Scientist: The target is TsaE, a tRNA threonylcarbamoyladenosine biosynthesis protein from Bacteroidota: MTLRKPSGAEEVARLILQSHAEARIFAFTGGLGAGKTTLIKALCTVLGVADPTSSPSFAIVNEYRTGSGDPLFHFDLYRLKDPEELEGIGFEEYLDSGHYCFIEWPELAADLLPPGTLHVSLEVAPNGVRTVKLEVR

The starting minibinder is: MSELEREIARLRRRLNELARRVDSPAVPMYQENIRANLQLIRNAGPEKRREYKRELREALKLFIRKLERKLREQERRR

Structure prediction before any mutation:
């Protein structure tokens, strides 16, 4: 699927959630400026999160509430210094919770991602159009 | 070639060497990340290209540290 403008991100987010309705753990890959943050914000909007969302800056995880009142967890693992930090925050407990987990820089926790994780890859074509590729691993 | 480009080339060679030796699901994920960043760099204008090269350099350094740790752990089991 393609994402031409940030304004189209909610349509893409709806399609992702419709086509993968059982997925809860989302692993987002792509370079800086590929549109990961825009897509995550759109997913949160479609799921009814009212609060402004942002990538965690100092904490590894931010928690939000969906429209149904369930928690949604947004991880950014970029600043992860060592694997013990993941154990310290109970990372695997979040993954086992049954709630949405949106993970940026999932490569840094690759060994911990369970089967059934939806890998969301964003790539930018030469014409500036973004491609969103989905794969359950 | 610039100093940043030379550093990236050196880091990519080191990462590829480690990737052949480490048995981990992290390897293909690191390779996917690097490919995505190379594509961003290729498609970017000059100012953004430099920024994206810096991000690729940092990602390579991080992945190399992780792979070196995994390799040491893998070799200890022998």
């Amino acid at each position: 699927m393609t994402l031409r403008k940030p304004s189209g991100a909610e349509e893409v987010a709806r399609l992702i959630l419709q086509s993968h309705a059982e997925a809860r753990i989302f692993a987002f890959t792509g370079g800086l400026g590929a549109g990961k943050t825009t897509l995550i914000k759109a997913l949160c909007t479609v799921l009814g999160v009212a609060d402004p969302t942002s990538s965690p800056s100092f904490a590894i995880v931010n928690e939000y509430r969906t429209g149904s009142g369930d928690p949604l967890f947004h991880f950014d693992l970029y600043r992860l210094k060592d694997p013990e930090e993941l154990e310290g925050i109970g990372f695997e407990e979040y993954l086992d919770s049954g709630h949405y987990c949106f993970i940026e820089w999932p490569e840094l926790a690759a060994d911990l991602l369970p089967p059934g994780t939806l890998h969301v890859s964003l790539e930018v074509a030469p014409n500036g159009v973004r491609t969103v590729k989905l794969e359950v691993r | 070639m610039s100093e940043l480009e030379r550093e990236i080339a050196r880091l990519r060679r080191r990462l590829n060497e480690l990737a052949r030796r480490v048995d981990s699901p992290a390897v293909p994920m690191y390779q996917e990340n690097i490919r995505a960043n190379l594509q961003l760099i290729r498609n970017a204008g000059p100012e953004k290209r430099r920024e994206y090269k810096r991000e690729l350099r940092e990602a390579l350094k991080l992945f190399i540290r992780k792979l070196e740790r995994k390799l040491r752990e893998q070799e200890r089991r022998r």

All structures and binding effects here are computed, not measured.

What do N33A and N43R do? Binder N33 hydrogen-bonds to target E107, and N43 to the target backbone at V124 and A125.

Colleague: The variant ranks worse, with no reliable binding pose. Losing those hydrogen bonds may be the cause, so the starting design remains the template.

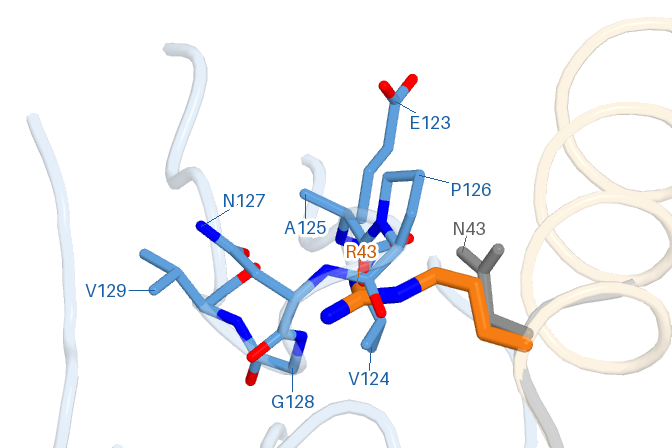
N43R overlaid on the template's pose near target V124, A125 and P126, with the old side chain gray, the new orange and target residues blue. Dashes in these pictures mark polar contacts in a single prediction; the text counts only contacts that most of the models share.

Scientist: What about Y52I and K66F? Y52 grazes target L32 and G33, while K66 rests against target L108.

Colleague: This ranks far better and becomes the template. I52 makes little contact, but F66 reaches target L80, D82 and P83 as well as L108. The ring plausibly suits this largely nonpolar patch, though the changes come together.

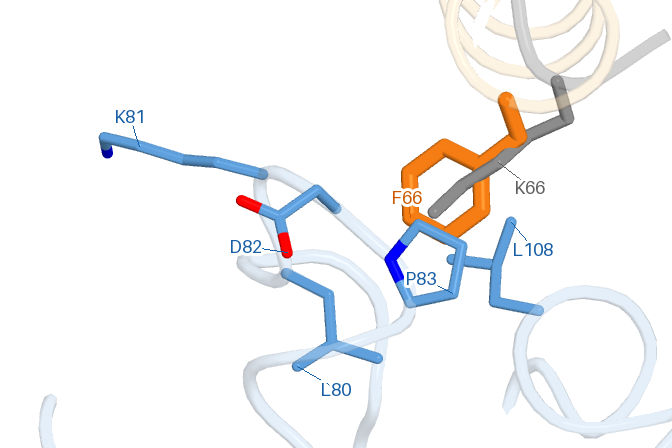
K66F among target L80, D82, P83 and L108.

Scientist: And M29K with E73Y? M29 touches target P106, E107, A110, L113 and H119; E73 has no consistent partner.

Colleague: The pair is predicted to diminish binding sharply, and its placement is uncertain. Putting a charge into methionine's mostly nonpolar surroundings may be costly.

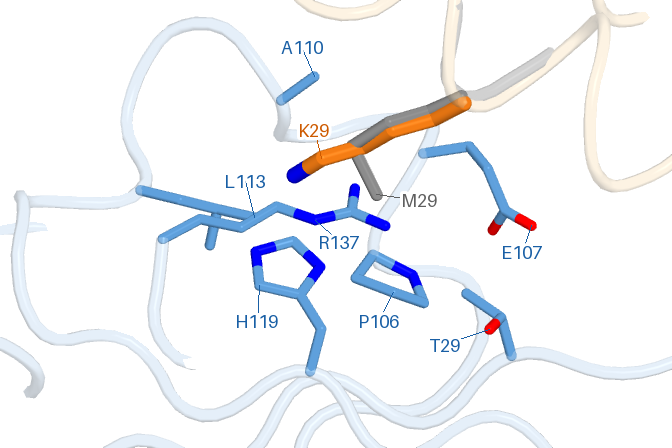
M29K overlaid on the template's pose near target P106, A110 and L113.

Scientist: Suppose that methionine changes through M29L, alongside A59I, where alanine meets target W105?

Colleague: That is superior by the score, and both changes enter the template. L29 retains only target E107, while I59 stays against W105. Isoleucine's added nonpolar bulk may outweigh the contacts lost at binder position 29.

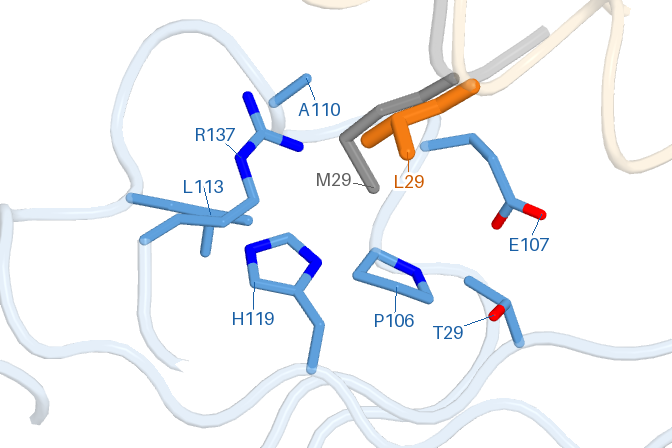
M29L beside target P106, E107 and A110.

Scientist: How do L40S and I52Y fare? L40 lies against target G31, L32 and V124, and I52 just brushes L32.

Colleague: They rank about level with the template, which stays. S40 hydrogen-bonds to the backbone of target L32 and Y52 leans on that residue, perhaps offsetting the lost leucine.

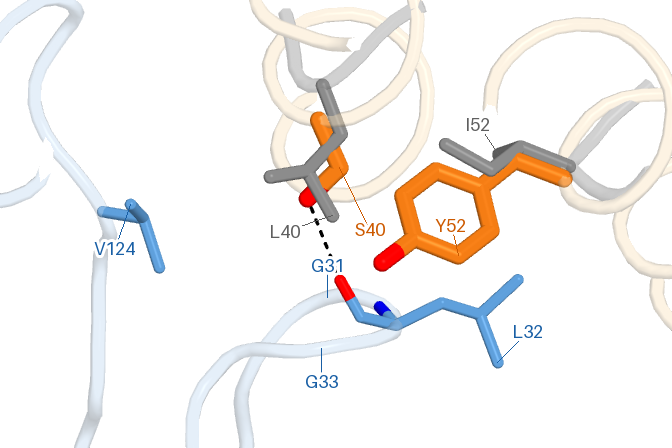
L40S and I52Y near target G31, L32 and V124.

Scientist: What of F63K and F66W? F63 contacts target W105 and L108; F66 spans target L80 through P83, plus L108.

Colleague: The variant ranks far worse and has no dependable pose. Lysine probably suits that hydrophobic surface poorly, and tryptophan may be too bulky.

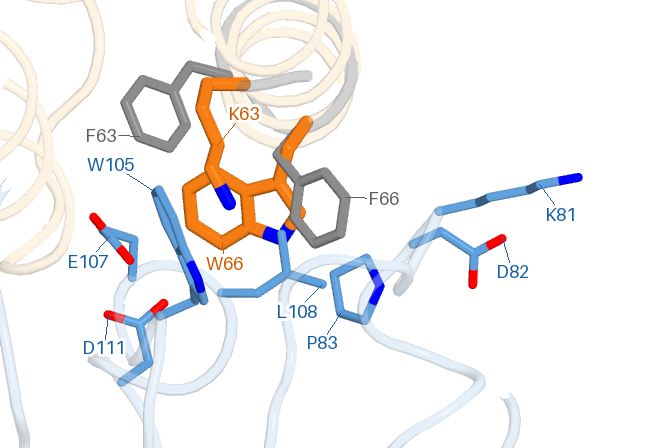
F63K and F66W near target P83, W105 and L108.

Scientist: And I52L with R69K? I52 skims target L32, while R69 touches target D82 and P83 and forms a salt bridge with E84.

Colleague: Predicted binding is essentially unchanged, so the template stands. L52 contacts target L32, and K69 preserves the bridge to E84, suggesting that either positive side chain can serve.

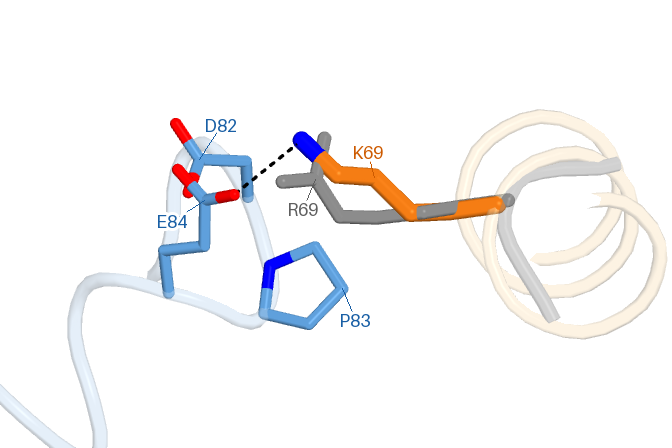
R69K beside target D82, P83 and E84.

Scientist: What happens with S24V and R65K? Binder loop residue S24 hydrogen-bonds to target D111, and R65 to the backbone of target K81.

Colleague: The result is far inferior by the score. K65 keeps its bond, but valine has no hydroxyl and loses target D111. That may contribute, as may the loss of binder R69's salt bridge.

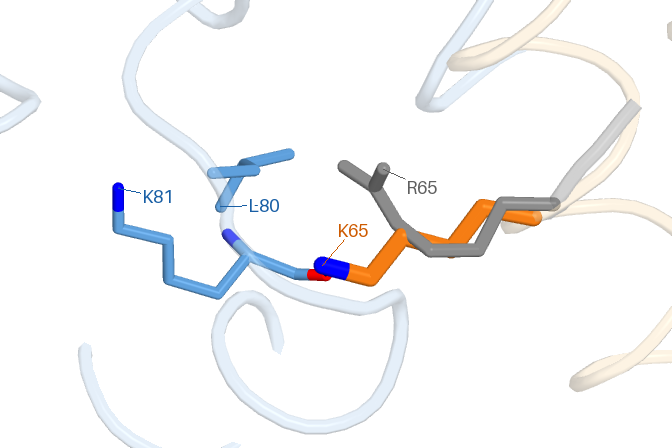
R65K beside target L80 and K81.

Scientist: What if that serine changes through S24N, with I52Y again at the edge of target L32?

Colleague: This ranks far worse too. N24 still hydrogen-bonds to target D111 and Y52 contacts L32, so the contacts don't explain the drop.

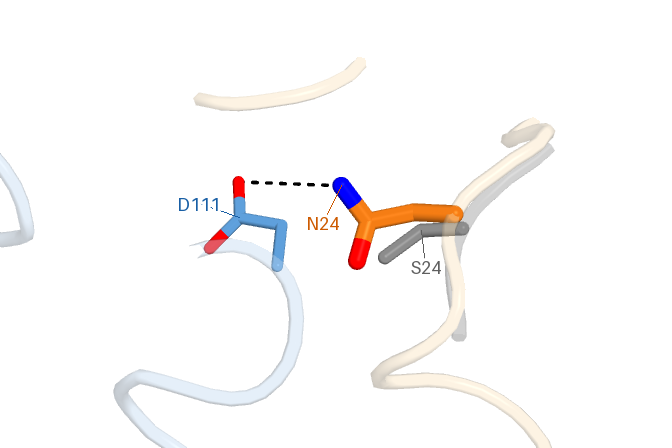
S24N beside target D111.

Scientist: How about L29M with I52Y? L29 touches only target E107, and I52 hardly reaches target L32.

Colleague: Together they are predicted to boost binding, and this becomes the template. M29 meets target P106, E107 and A110, while Y52 remains marginal. Methionine's longer, flexible chain probably fits this surface better.

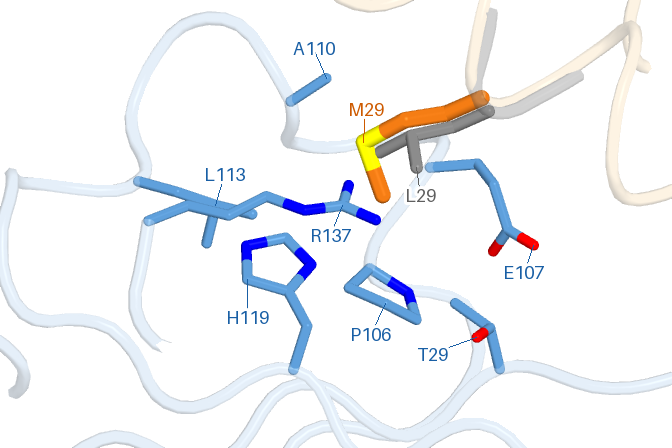
L29M beside target P106, E107 and A110.

Scientist: What do L40K and E55Y do? Both existing residues rest on target L32.

Colleague: The variant ranks far worse. The binder adopts a different pose, with K40 grazing target P52 through S54, and Y55 contacting target T53, E63, R65 and P71. Losing the packing around target L32 may unsettle the original arrangement.

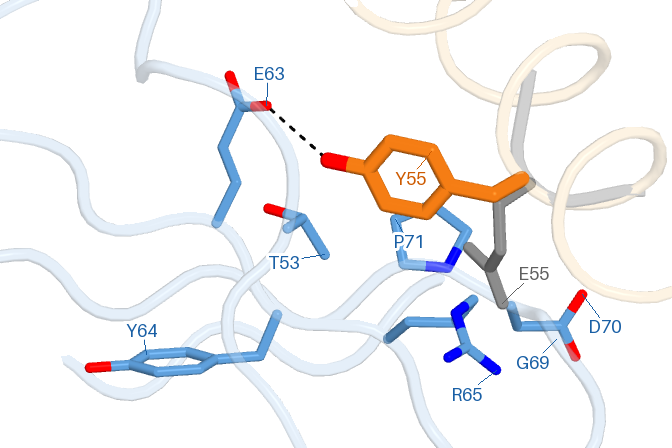
E55Y near target T53, E63, R65 and P71, with the old binder overlaid on the new pose.

Scientist: And M29I with F66Y? M29 covers target P106, E107 and A110, and F66 the target patch around P83 and L108.

Colleague: They are predicted to diminish binding greatly, leaving no clear pose. Isoleucine's branching or tyrosine's hydroxyl could fit poorly, but their effects can't be separated.

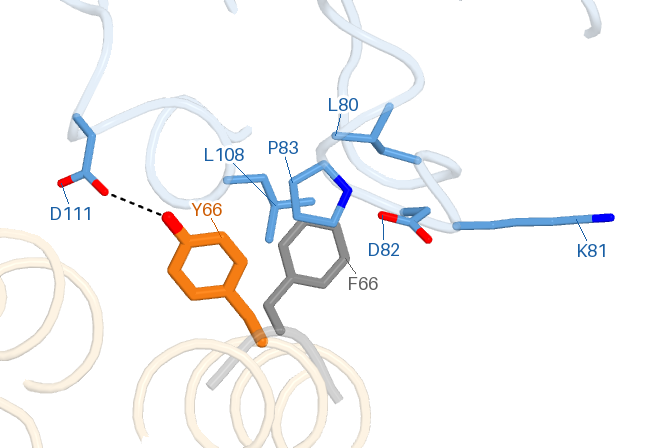
F66Y near target L80, P83 and L108.

Scientist: What about L62F and R65K? L62 sits against target Y78 and L108; R65 hydrogen-bonds to the target backbone at L80 and K81.

Colleague: By the score, that is far inferior. F62 adds target L80, but K65 bonds only to K81, which binder F66 no longer touches. The larger ring may crowd its neighbors, and lysine offers fewer hydrogen-bond donors than arginine.

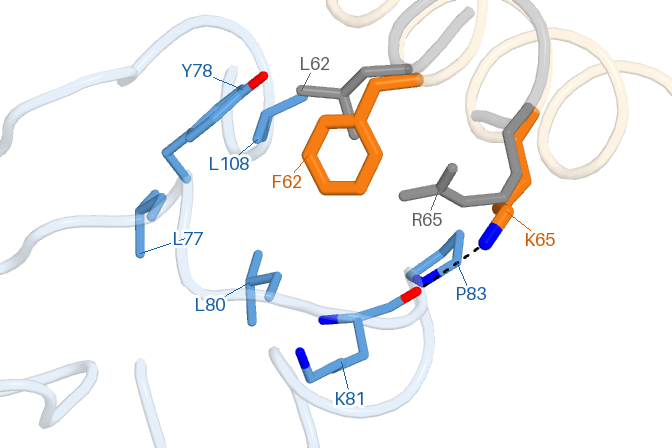
L62F and R65K near target Y78, L80, K81 and L108.

Scientist: How do L62G and F66W fare, given that both existing side chains touch target L108?

Colleague: This variant ranks far worse and can't be placed reliably. Glycine removes a packing side chain and may loosen the helix, while tryptophan may again be oversized.

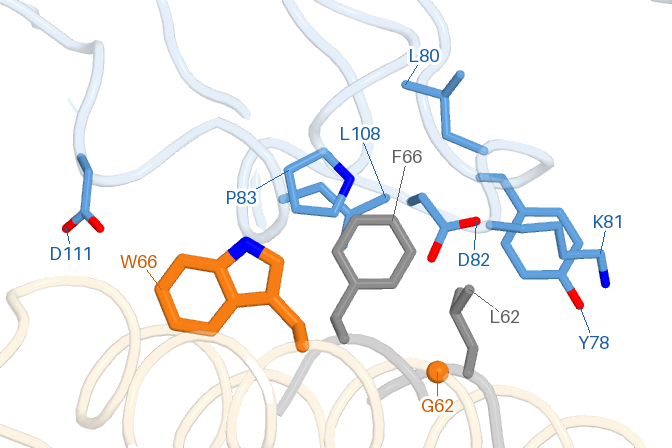
L62G and F66W near target Y78, P83 and L108.

Scientist: And L62W with R69N? The leucine meets target Y78 and L108, and the arginine pairs with target E84.

Colleague: These changes are predicted to diminish binding substantially. W62 touches target Y78, L80 and K81 but leaves L108, and N69 only brushes P83. Both the shifted packing and the missing salt bridge could matter.

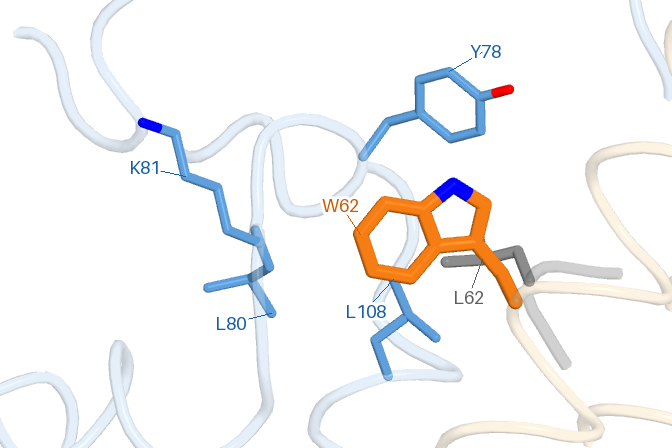
L62W among target Y78, L80, K81 and L108.

Scientist: What comes of N37Q and F66M? N37 contacts target G31 and L32, bonding to the latter's backbone; F66 covers target L80 through P83, plus L108.

Colleague: The pair ranks worse. Q37 keeps only target G31, and M66 only P83. Glutamine may be too long for the backbone bond, and methionine lacks the ring's broad face.

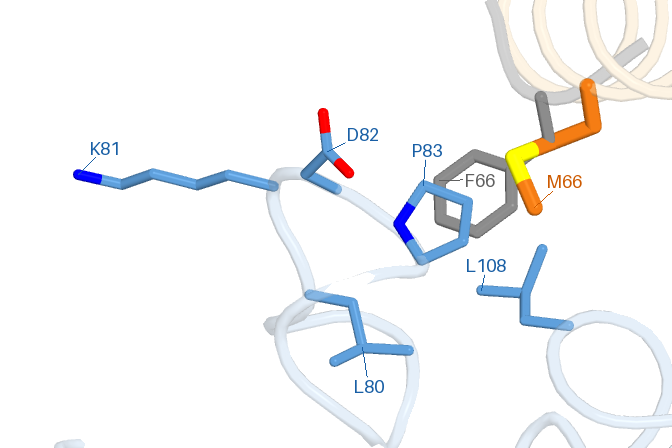
F66M near target L80, P83 and L108.

Scientist: How about E32R and L62R? E32 lies near the similarly charged target E123, and L62 against target Y78 and L108.

Colleague: That combination is far inferior by the score. R32 approaches target R137, perhaps trading one repulsion for another. R62 keeps leucine's partners and bonds to the target backbone at Y78 and L80, but burying its charge may cost more than those bonds return.

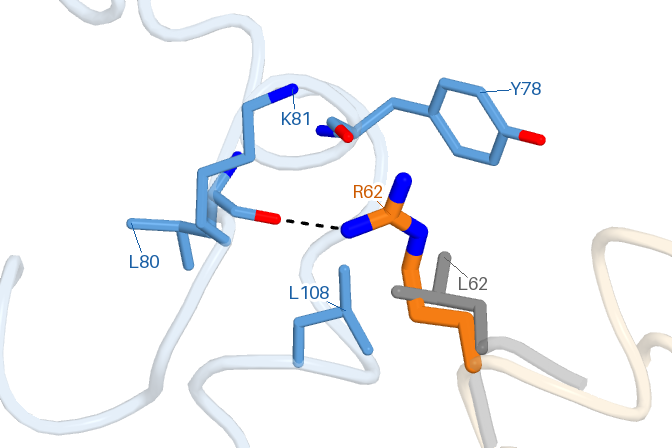
L62R beside target Y78, L80 and L108.

Scientist: And I59A with F66R? I59 touches target L32 and W105, while F66 lies across the target's P83 and L108 patch.

Colleague: It ranks far worse. A59 retains only target W105, and binder N37 and L40 also lose target L32. R66 keeps target L108 and bonds to the backbone of L77, Y78 and L80, which apparently cannot replace the lost nonpolar packing.

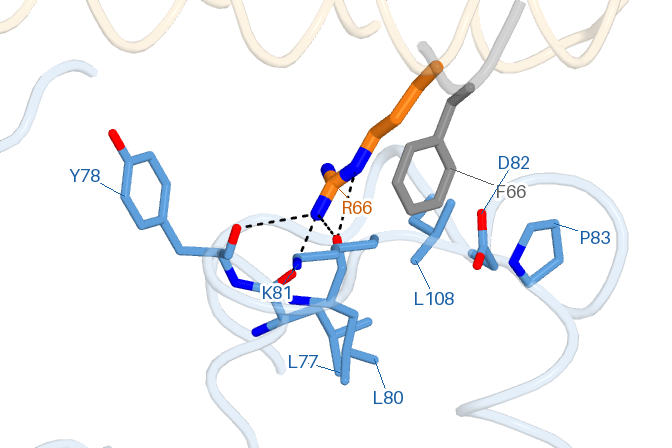
F66R near target L77, Y78, L80 and L108.

Scientist: Which design ranks best overall?

Colleague: The template carrying A59I and K66F, with M29 and Y52 restored, ranks far better than the start and has a confidently predicted interface: MSELEREIARLRRRLNELARRVDSPAVPMYQENIRANLQLIRNAGPEKRREYKRELREILKLFIRFLERKLREQERRR

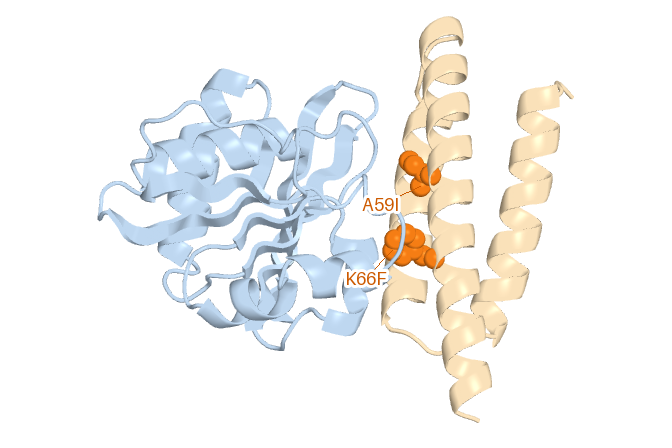
The final complex, with the target pale blue, the binder pale orange, and binder I59 and F66 as orange spheres.

Scientist: So what does this target want from a binder?

Colleague: The predictions favor closely fitted hydrophobic side chains, although paired changes leave individual contributions uncertain. On the binder's third helix, that means phenylalanine at 66 over target L80, P83 and L108, leucine at 62 against Y78, and isoleucine at 59 and phenylalanine at 63 against W105. On the second helix, they favor methionine at 29 beside target P106 and A110.

Around these, they favor keeping the binder's polar partners: S24 for target D111, N33 for E107, N37 and R65 for the target backbone, and a positive residue at 69 for E84. Binder position 52 seems tolerant. They argue against charges at binder positions 29, 40, 62, 63 and 66, against glycine or aromatic rings at 62, and against replacing F66, even with another aromatic residue.